A tryptophan lying in a loop among leucines and prolines marks this site on NADH-quinone oxidoreductase subunit 5 from Ferrimicrobium acidiphilum. Beside it lie strands bearing both charged and apolar side chains. The starting design, a 75-residue minibinder, laid two helices across this surface. All structures and binding effects described here, however plausible, were computed rather than measured.

Target: MSRILSDVIILERSDYLSTVEARHQAGYIYLADITCVDYLNDQTRAMTNDLKLERFELVVNLRSFAPPAILRLRVQIPEQNPVAPSIFALYPGAEAMEREVYDLFGIRFENHPDLTRILLPEDWEGHPLRKDYGVGRVPVQFKEVKRNR

Starting binder: DDDDDDDDDDALLREIEARREYRDAIRELYSAWKKYKNSDGDSKEDDWEAFQEAIAEIRERRDELVEAMDEADNQ

Backbone model:
């Protein structure tokens, strides 16, 4: 990772894909990282740029080598519909990174080529990096399958 | 007591270390799940608890990574 973080942009979800496309065109052709933060009950989070901050934040680090620069996108993802567009079409390395975020946080990625769990088993219930994971969870309540008791 | 021109380097170094520890915790989660999946009745409960502790460890490393990223971003 470069020692210089050149810029940070806080985005509404609706601006995410267009911003990524523009920066890819501008020379940010390397995807360094995709991850996510769950800010449930985090009262230290500051307002910035009059943007409504959401429970989930998708964090995307893009890199340019000419000139050398790192761009961090902090994309606001609403709790009620935690979805973002996939950037796999521009960055093939996003495939696995987006699957990790889906697996651990439950963010879905539209147009991802194979959005399945990559770390936890497919029959695992829930997303363990959500801060409310395990609250109220009981084994018999896992699916509430009304038929096969 | 060193010079102050290293402040950006310190924050980036902390982020790099936190990310490495987060990745290590992810590997431990996968390993703990495999052990639980393959365990039988004699060790099943203990392996389940170890898996739950691996989840707690990832959460801790994630919080530390978030703190390091926020420090580096300094708004």
């Amino acid at each position: 990772m470069s020692r210089i973080l050149s810029d940070v942009i806080i985005l509404e979800r609706s601006d995410y894909l267009s911003t990524v496309e523009a920066r890819h065109q501008a020379g940010y052709i390397y995807l360094a990282d995709i991850t996510c933060v769950d800010y449930l009950n985090d009262q230290t989070r500051a307002m910035t740029n009059d943007l409504k901050l959401e429970r989930f934040e998708l964090v995307v680090n893009l890199r340019s080598f000419a000139p050398p620069a790192i761009l961090r996108l902090r994309v606001q993802i609403p709790e009620q519909n935690p979805v973002a567009p996939s950037i796999f079409a521009l960055y093939p390395g996003a495939e696995a990174m987006e699957r990790e975020v889906y697996d651990l946080f439950g963010i879905r990625f539209e147009n991802h080529p194979d959005l399945t769990r990559i770390l936890l088993p497919e029959d695992w219930e829930g997303h363990p990096l959500r801060k409310d994971y395990g609250v109220g969870r009981v084994p018999v309540q896992f699916k509430e399958v009304k038929r096969n008791r | 007591d060193d010079d102050d021109d290293d402040d950006d380097d310190d924050a980036l170094l902390r982020e790099i270390e936190a990310r490495r520890e987060y990745r290590d915790a992810i590997r431990e989660l996968y390993s703990a799940w495999k052990k639980y999946k393959n365990s039988d009745g004699d060790s099943k409960e203990d392996d389940w608890e170890a898996f739950q502790e691996a989840i707690a460890e990832i959460r801790e490393r994630r919080d530390e990574l978030v703190e390091a990223m926020d420090e580096a971003d300094n708004q």

The first step combined the binder mutations p.Trp48Phe and p.Arg62His, both in the second helix. Trp48 had grazed target Arg137, and Arg62 had rested on target Phe105 and Leu129. The variant was predicted to bind far more tightly and became the best design so far. Phe48 packed against target Phe142, while His62 kept the old packing and hydrogen-bonded to the backbone of target Cys36. Either the aromatic pairing or the compact polar ring could have been responsible.

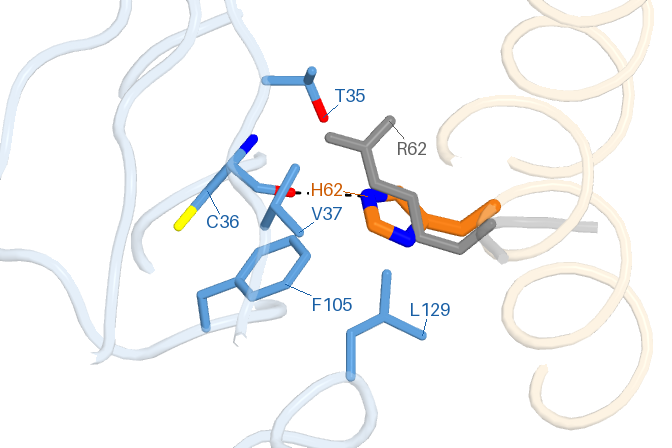
The p.Arg62His site near target Cys36, Phe105 and Leu129, with the old side chain gray, the new one orange and target residues blue. These views use one predicted model apiece and draw its polar contacts as dashes; only those that persist from model to model count as bonds in the text.

The next step made p.Phe48Lys and p.Asp73Tyr. Phe48 had touched target Phe142; Asp73, late in the second helix, had formed salt bridges with target Arg72 and Arg74. Against the best design so far, predicted binding was inferior. Lys48 found no stable partner, Tyr73 lay on target Ser6 and Val8, and the binder shifted. Lost aromatic packing and lost charge pairing were both plausible causes.

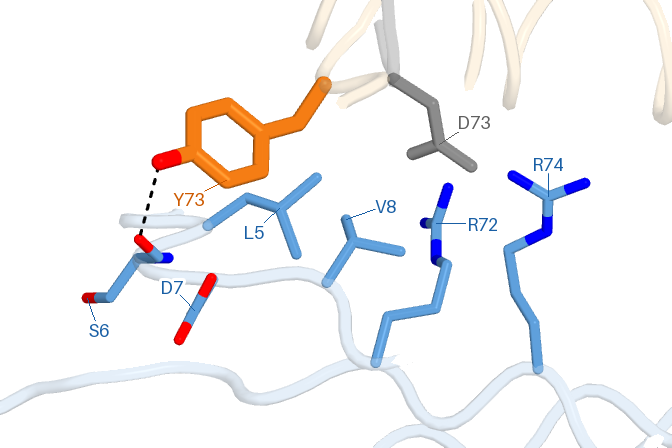
The p.Asp73Tyr site with target Ser6, Val8, Arg72 and Arg74.

Mutations p.Asp63Ala and p.Ala72Val replaced a salt-bridge partner of target Lys131 and an alanine that brushed target Leu5 and Arg72. Modelled affinity was preserved, and the pair was not kept. Ala63 made no lasting contact and Val72 remained peripheral, suggesting that the Lys131 bridge was dispensable.

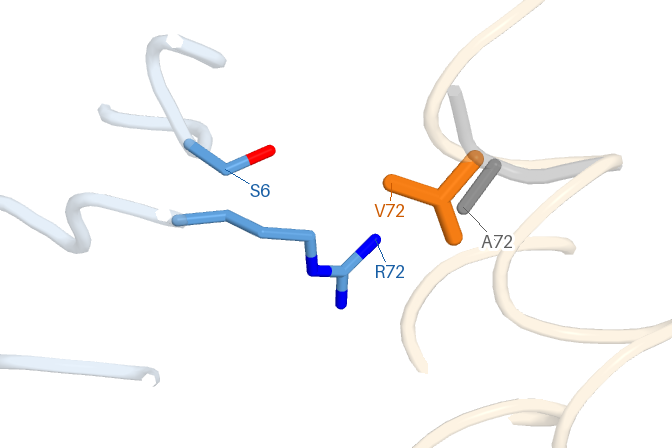
The p.Ala72Val site with target Ser6 and Arg72.

In p.Glu15Met with p.Phe48Arg, the old residues were a first-helix glutamate paired with target Arg72 and the ring against target Phe142. Binding was computed to be impaired. Met15 only skimmed target Arg72, and Arg48 target Val140. Each mutation had apparently removed a chemical match, one ionic and one aromatic.

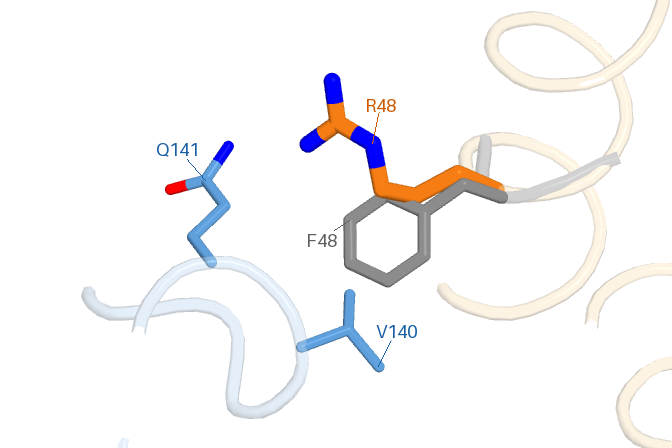
The p.Phe48Arg site with target Val140 and Gln141, the old binder laid onto the new pose.

The following step joined p.Arg19Glu to p.Arg59Gln. Arg19, in the first helix, had paired with target Asp33 while close to target Arg72; Arg59, in the second, had bonded to the backbone of target Pro128 and packed on Leu129. The prediction was no change, and the pair was set aside. Gln59 reproduced both interactions, which evidently needed no positive charge. Glu19 traded proximity to one like charge for another, target Asp33.

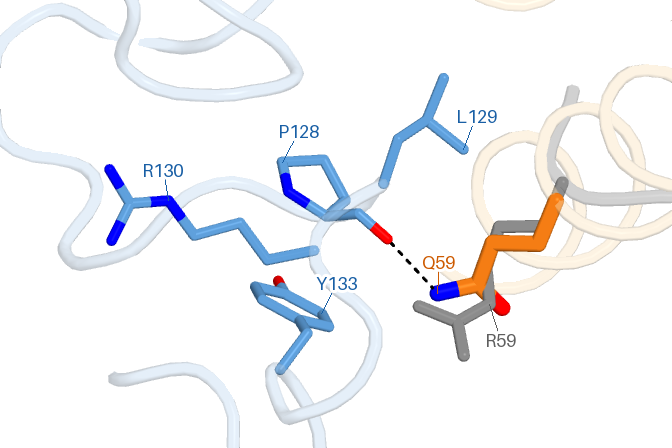
The p.Arg59Gln site with target Pro128, Leu129, Arg130 and Tyr133.

Mutation p.Arg19Glu, at the partner of target Asp33, was then combined with p.Phe51His, at a second-helix ring resting on target Leu120 and Trp124. This variant was expected to bind more tightly and became the best design so far. His51 stayed against target Leu120 and hydrogen-bonded to the Leu119 backbone, while binder Trp33 gained packing on both leucines. Glu19 again lay near target Asp33. The previous step made His51 the likelier contributor, although it was never tested alone.

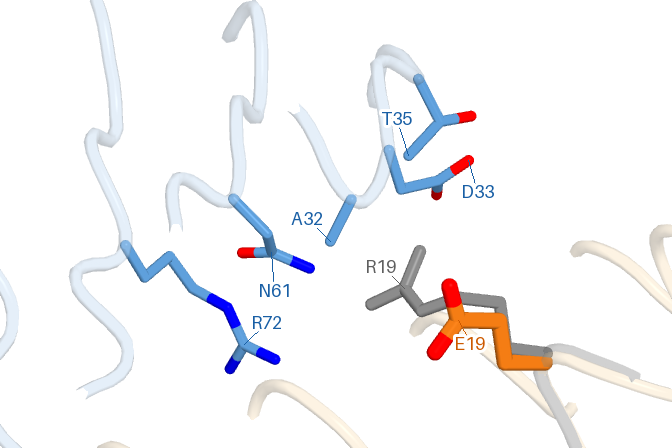
The p.Arg19Glu site with target Asp33, Thr35, Asn61 and Arg72.

Next came p.Trp33Leu and p.Glu49Gln. Trp33, in the first helix, had covered target Leu119, Leu120 and Pro121, whereas Glu49 had no regular partner. Computed binding was indistinguishable from that of the best design so far, which was retained. Leu33 reached the same residues, binder Tyr36 met target Pro121, and Gln49 stayed free. A smaller hydrophobic side chain seemed sufficient for this patch.

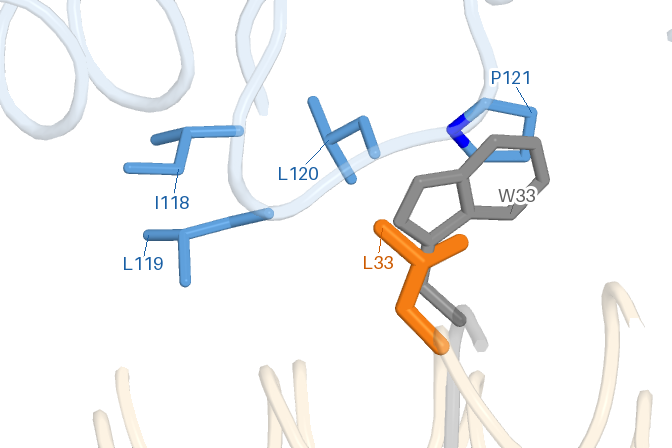
The p.Trp33Leu site with target Leu119, Leu120 and Pro121.

Mutations p.Gln52Arg and p.His62Phe altered a glutamine at the fringe of target Trp124 and the histidine bonded to target Cys36. Predicted affinity slipped. Arg52 remained marginal, while Phe62 packed against target Val37, Phe105 and Leu129 but could not hydrogen-bond to the backbone. The added apolar contact probably failed to repay that loss.

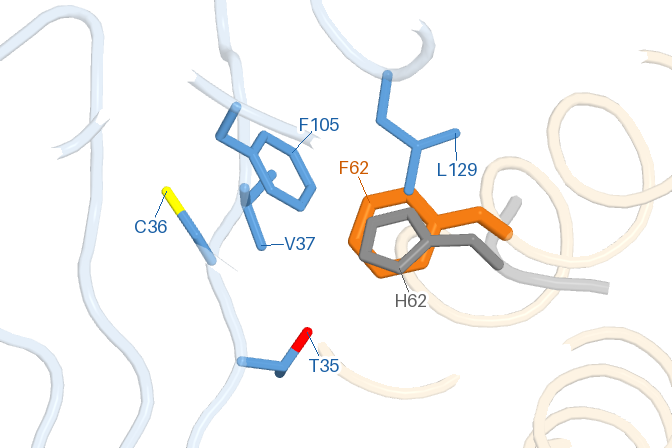
The p.His62Phe site with target Cys36, Val37, Phe105 and Leu129.

Another step paired p.Glu19Asp with p.Tyr30Lys in the first helix. Glu19 had sat near target Asp33, and Tyr30 on target Ile118 and Leu119. Modelled binding was impaired. Asp19 retained the like-charge proximity; Lys30 formed a salt bridge with target Glu100 but left Ile118. The bridge may have been a poor exchange for the ring's packing, or the shorter acid may have fitted less well.

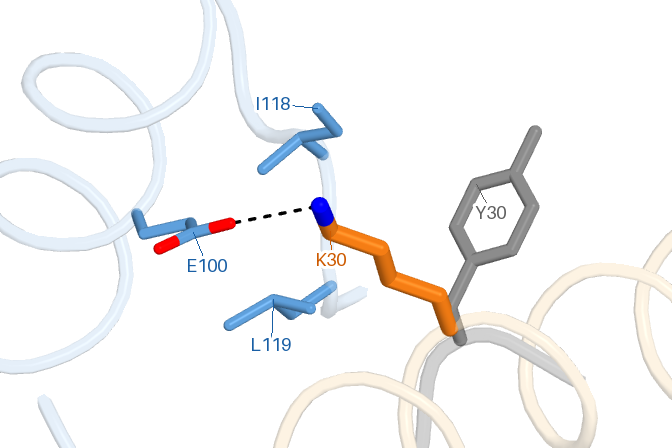
The p.Tyr30Lys site with target Glu100, Ile118 and Leu119.

With p.Glu15Gln and p.His51Leu, the residues replaced were the partner of target Arg72 and the histidine bonded to the target Leu119 backbone. The computed result was a loss. Gln15 held target Arg72 by a hydrogen bond only, and Leu51 packed on target Trp124 without a backbone bond. Binder Asp70 and Asp73 also lost their bridges to target Arg74. Weakened polar anchoring was the likely cause.

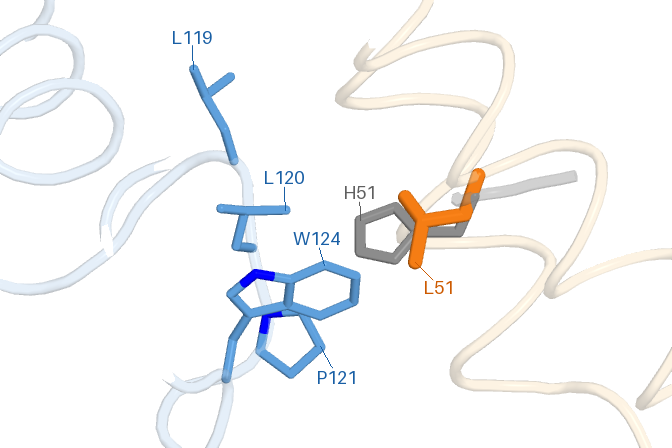
The p.His51Leu site with target Leu119, Leu120 and Trp124.

Mutations p.Arg23Pro and p.Gln75Leu followed. Arg23, within the first helix, had bridged target Asp33 and Glu100 and bonded to the Ile34 backbone; the terminal Gln75 had been unengaged. The variant was predicted to bind far less tightly. Neither new residue held the target. Proline removed the charge facing these acids and, lacking a backbone NH, may also have disturbed the helix.

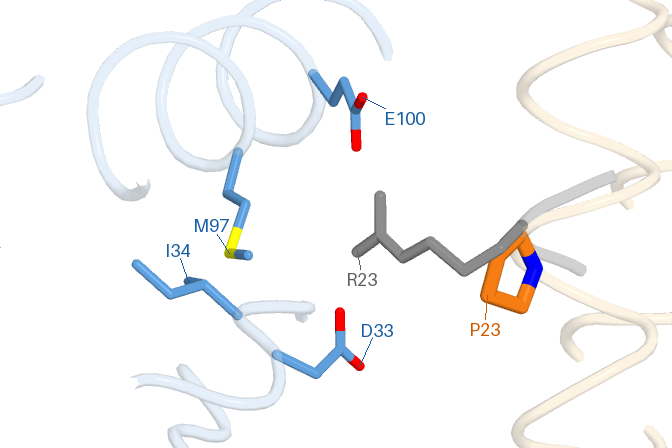
The p.Arg23Pro site with target Asp33, Ile34, Met97 and Glu100.

The step combining p.Tyr30Met and p.Glu53Leu changed the ring on target Ile118 and Leu119 and a second-helix glutamate with no stable partner. Modelled binding was inferior. Met30 touched the same residues and Leu53 engaged none, so the contacts did not explain the decline.

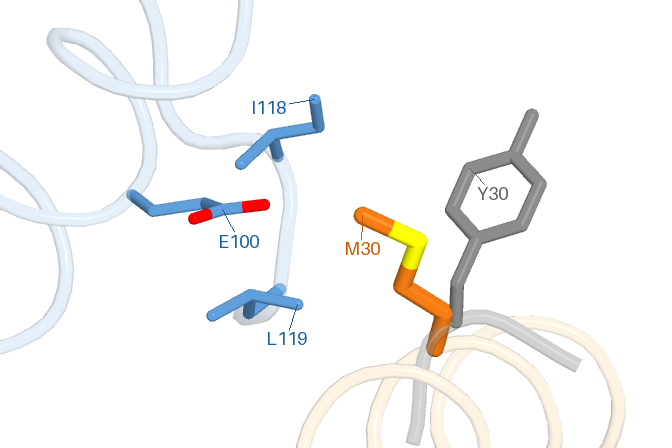
The p.Tyr30Met site with target Glu100, Ile118 and Leu119.

Mutations p.Glu53Gln and p.Gln75Phe both concerned residues without persistent target contact. Expected affinity was preserved, and neither was adopted. Gln53 remained free, while Phe75 leaned on target Arg74. Such a contact at a presumably mobile chain end seemed to add little.

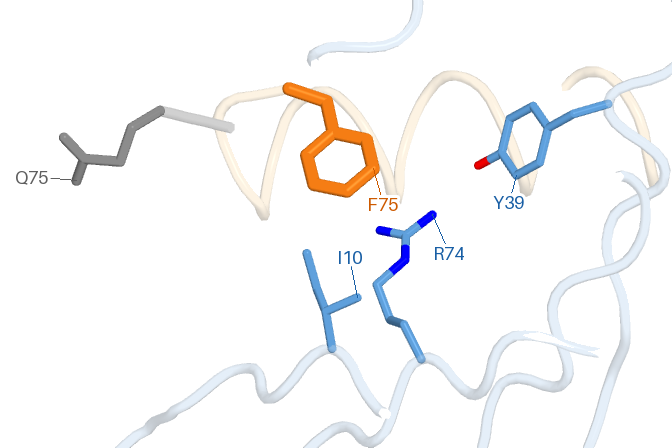
The p.Gln75Phe site with target Ile10, Tyr39 and Arg74, the old binder laid onto the new pose.

Mutation p.Tyr30Met, at the ring on target Ile118 and Leu119, was next paired with p.Asp73Thr, at the acid touching target Val8 and bridging Arg72 and Arg74. Predicted binding was severely impaired. Met30 kept the packing, but Thr73 scarcely reached target Val8 and Arg72. Binder Met69 also left target Val59, and binder Asp70 left target Tyr39 and Arg74. Since the other Met30 variant had suffered less, removal of the carboxylate probably accounted for the extra damage.

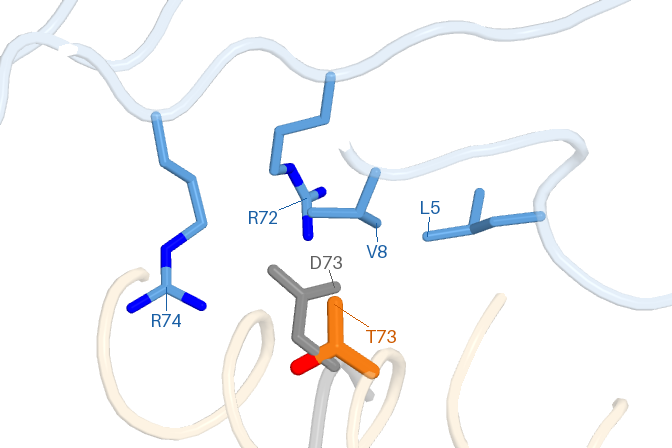
The p.Asp73Thr site with target Val8, Arg72 and Arg74.

In p.Arg23Tyr with p.Glu49Leu, the arginine spanning target Asp33 and Glu100 was exchanged along with an unengaged glutamate. The prediction was a loss. Tyr23 merely packed on target Asp33, while Leu49 reached target Phe142 and binder Phe48 met target Val138. The new packing apparently could not replace the salt bridges, consistent with the proline result.

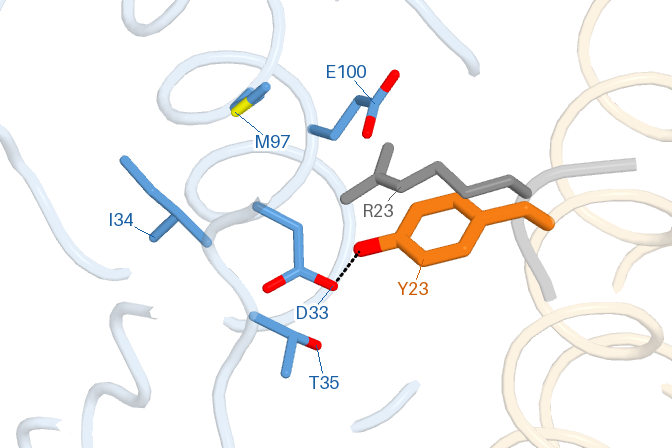
The p.Arg23Tyr site with target Asp33, Ile34, Met97 and Glu100.

Mutations p.His62Leu and p.Gln75Glu replaced the histidine bonded to target Cys36 and the free terminal glutamine. This variant was computed to bind less tightly. Leu62 retained packing on target Phe105 and Leu129, and Glu75 found no partner. As with phenylalanine, the missing backbone hydrogen bond was the probable cost.

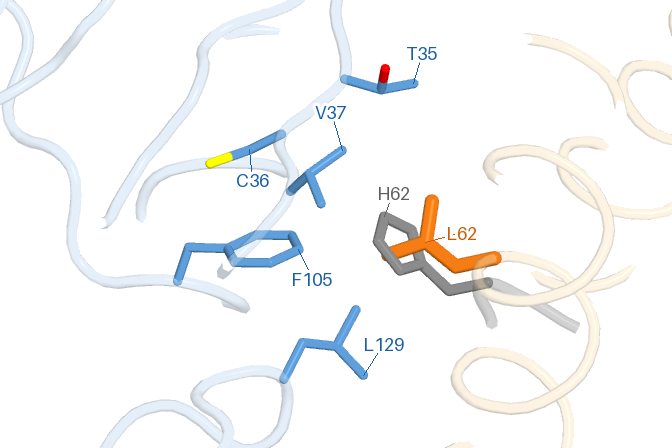
The p.His62Leu site with target Cys36, Phe105 and Leu129.

A further step combined p.Asp8Arg with p.Arg59Gln. Asp8, early in the first helix, had made no regular contact; Arg59 had engaged target Pro128 and Leu129. Predicted binding was superior, and the variant became the best design so far. Arg8 hydrogen-bonded to target Ser6 and the Ile4 backbone despite nearby target Arg3. Binder Asp9 and Leu13 settled on target Ile4, although binder Asp70 lost its partners. Gln59 again preserved the old contacts, so the benefit plausibly came from securing the target's amino-terminal segment, though neither mutation was isolated.

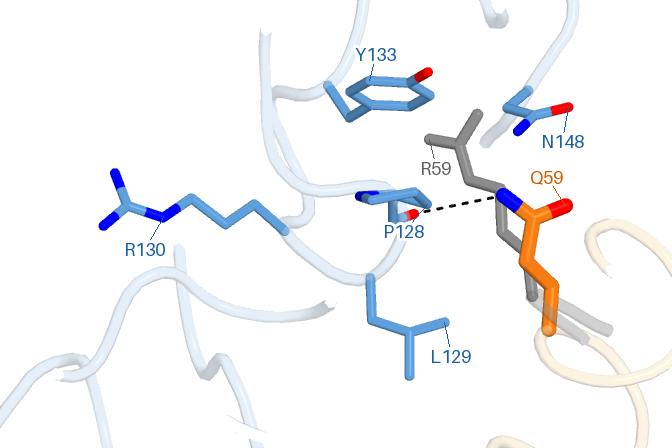
The p.Arg59Gln site with target Pro128, Leu129, Arg130 and Tyr133.

Mutations p.Asp24Gln and p.Arg27Ala altered first-helix residues that had no lasting hold on the target. Modelled affinity was preserved, and they were not kept. Neither replacement engaged the target, which probably explained the tolerance.

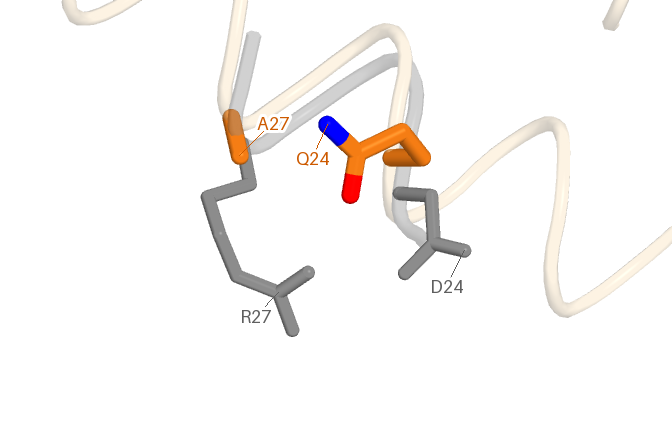
The p.Asp24Gln and p.Arg27Ala sites, with no target residue close enough to be drawn.

The best design overall carried p.Asp8Arg, p.Arg19Glu, p.Trp48Phe, p.Phe51His, p.Arg59Gln and p.Arg62His. It had a confidently modelled interface and was predicted to bind far more tightly than the starting design. In this model Glu19 also formed a salt bridge with target Arg63 and a hydrogen bond to target Asn61, perhaps offsetting its proximity to Asp33.

Final binder: DDDDDDDRDDALLREIEAEREYRDAIRELYSAWKKYKNSDGDSKEDDFEAHQEAIAEIQERHDELVEAMDEADNQ

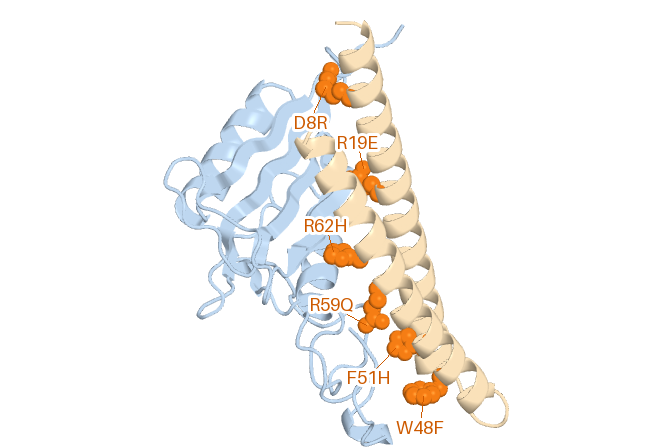
The whole final complex, with the target pale blue, the binder pale orange and side chains that differ from the start shown as orange spheres.

Although every mutation was tested in a pair, the predictions consistently favored hydrophobic packing supported by well-placed polar groups. They favored histidines at binder positions 51 and 62, able both to pack and to bond to the backbone of target Leu119 and Cys36. Arginine suited position 23, facing target Asp33 and Glu100, and acids suited positions 15 and 73, beside target Arg72. Among the packing residues, they favored phenylalanine at 48 against target Phe142, tyrosine at 30 against target Ile118, and tryptophan or leucine at 33 on the target's leucine-rich loop. Arginine at 8, reaching the target's amino terminus, accompanied a predicted gain, and either glutamine or arginine served at 59.

The predictions disfavored variants with apolar replacements for the histidines, neutral residues at 15, 23 or 73, positive charges at 30 or 48, or proline within the first helix. Changes at binder positions 24, 27, 63 and 72, and added packing at the carboxyl terminus, offered no computed advantage.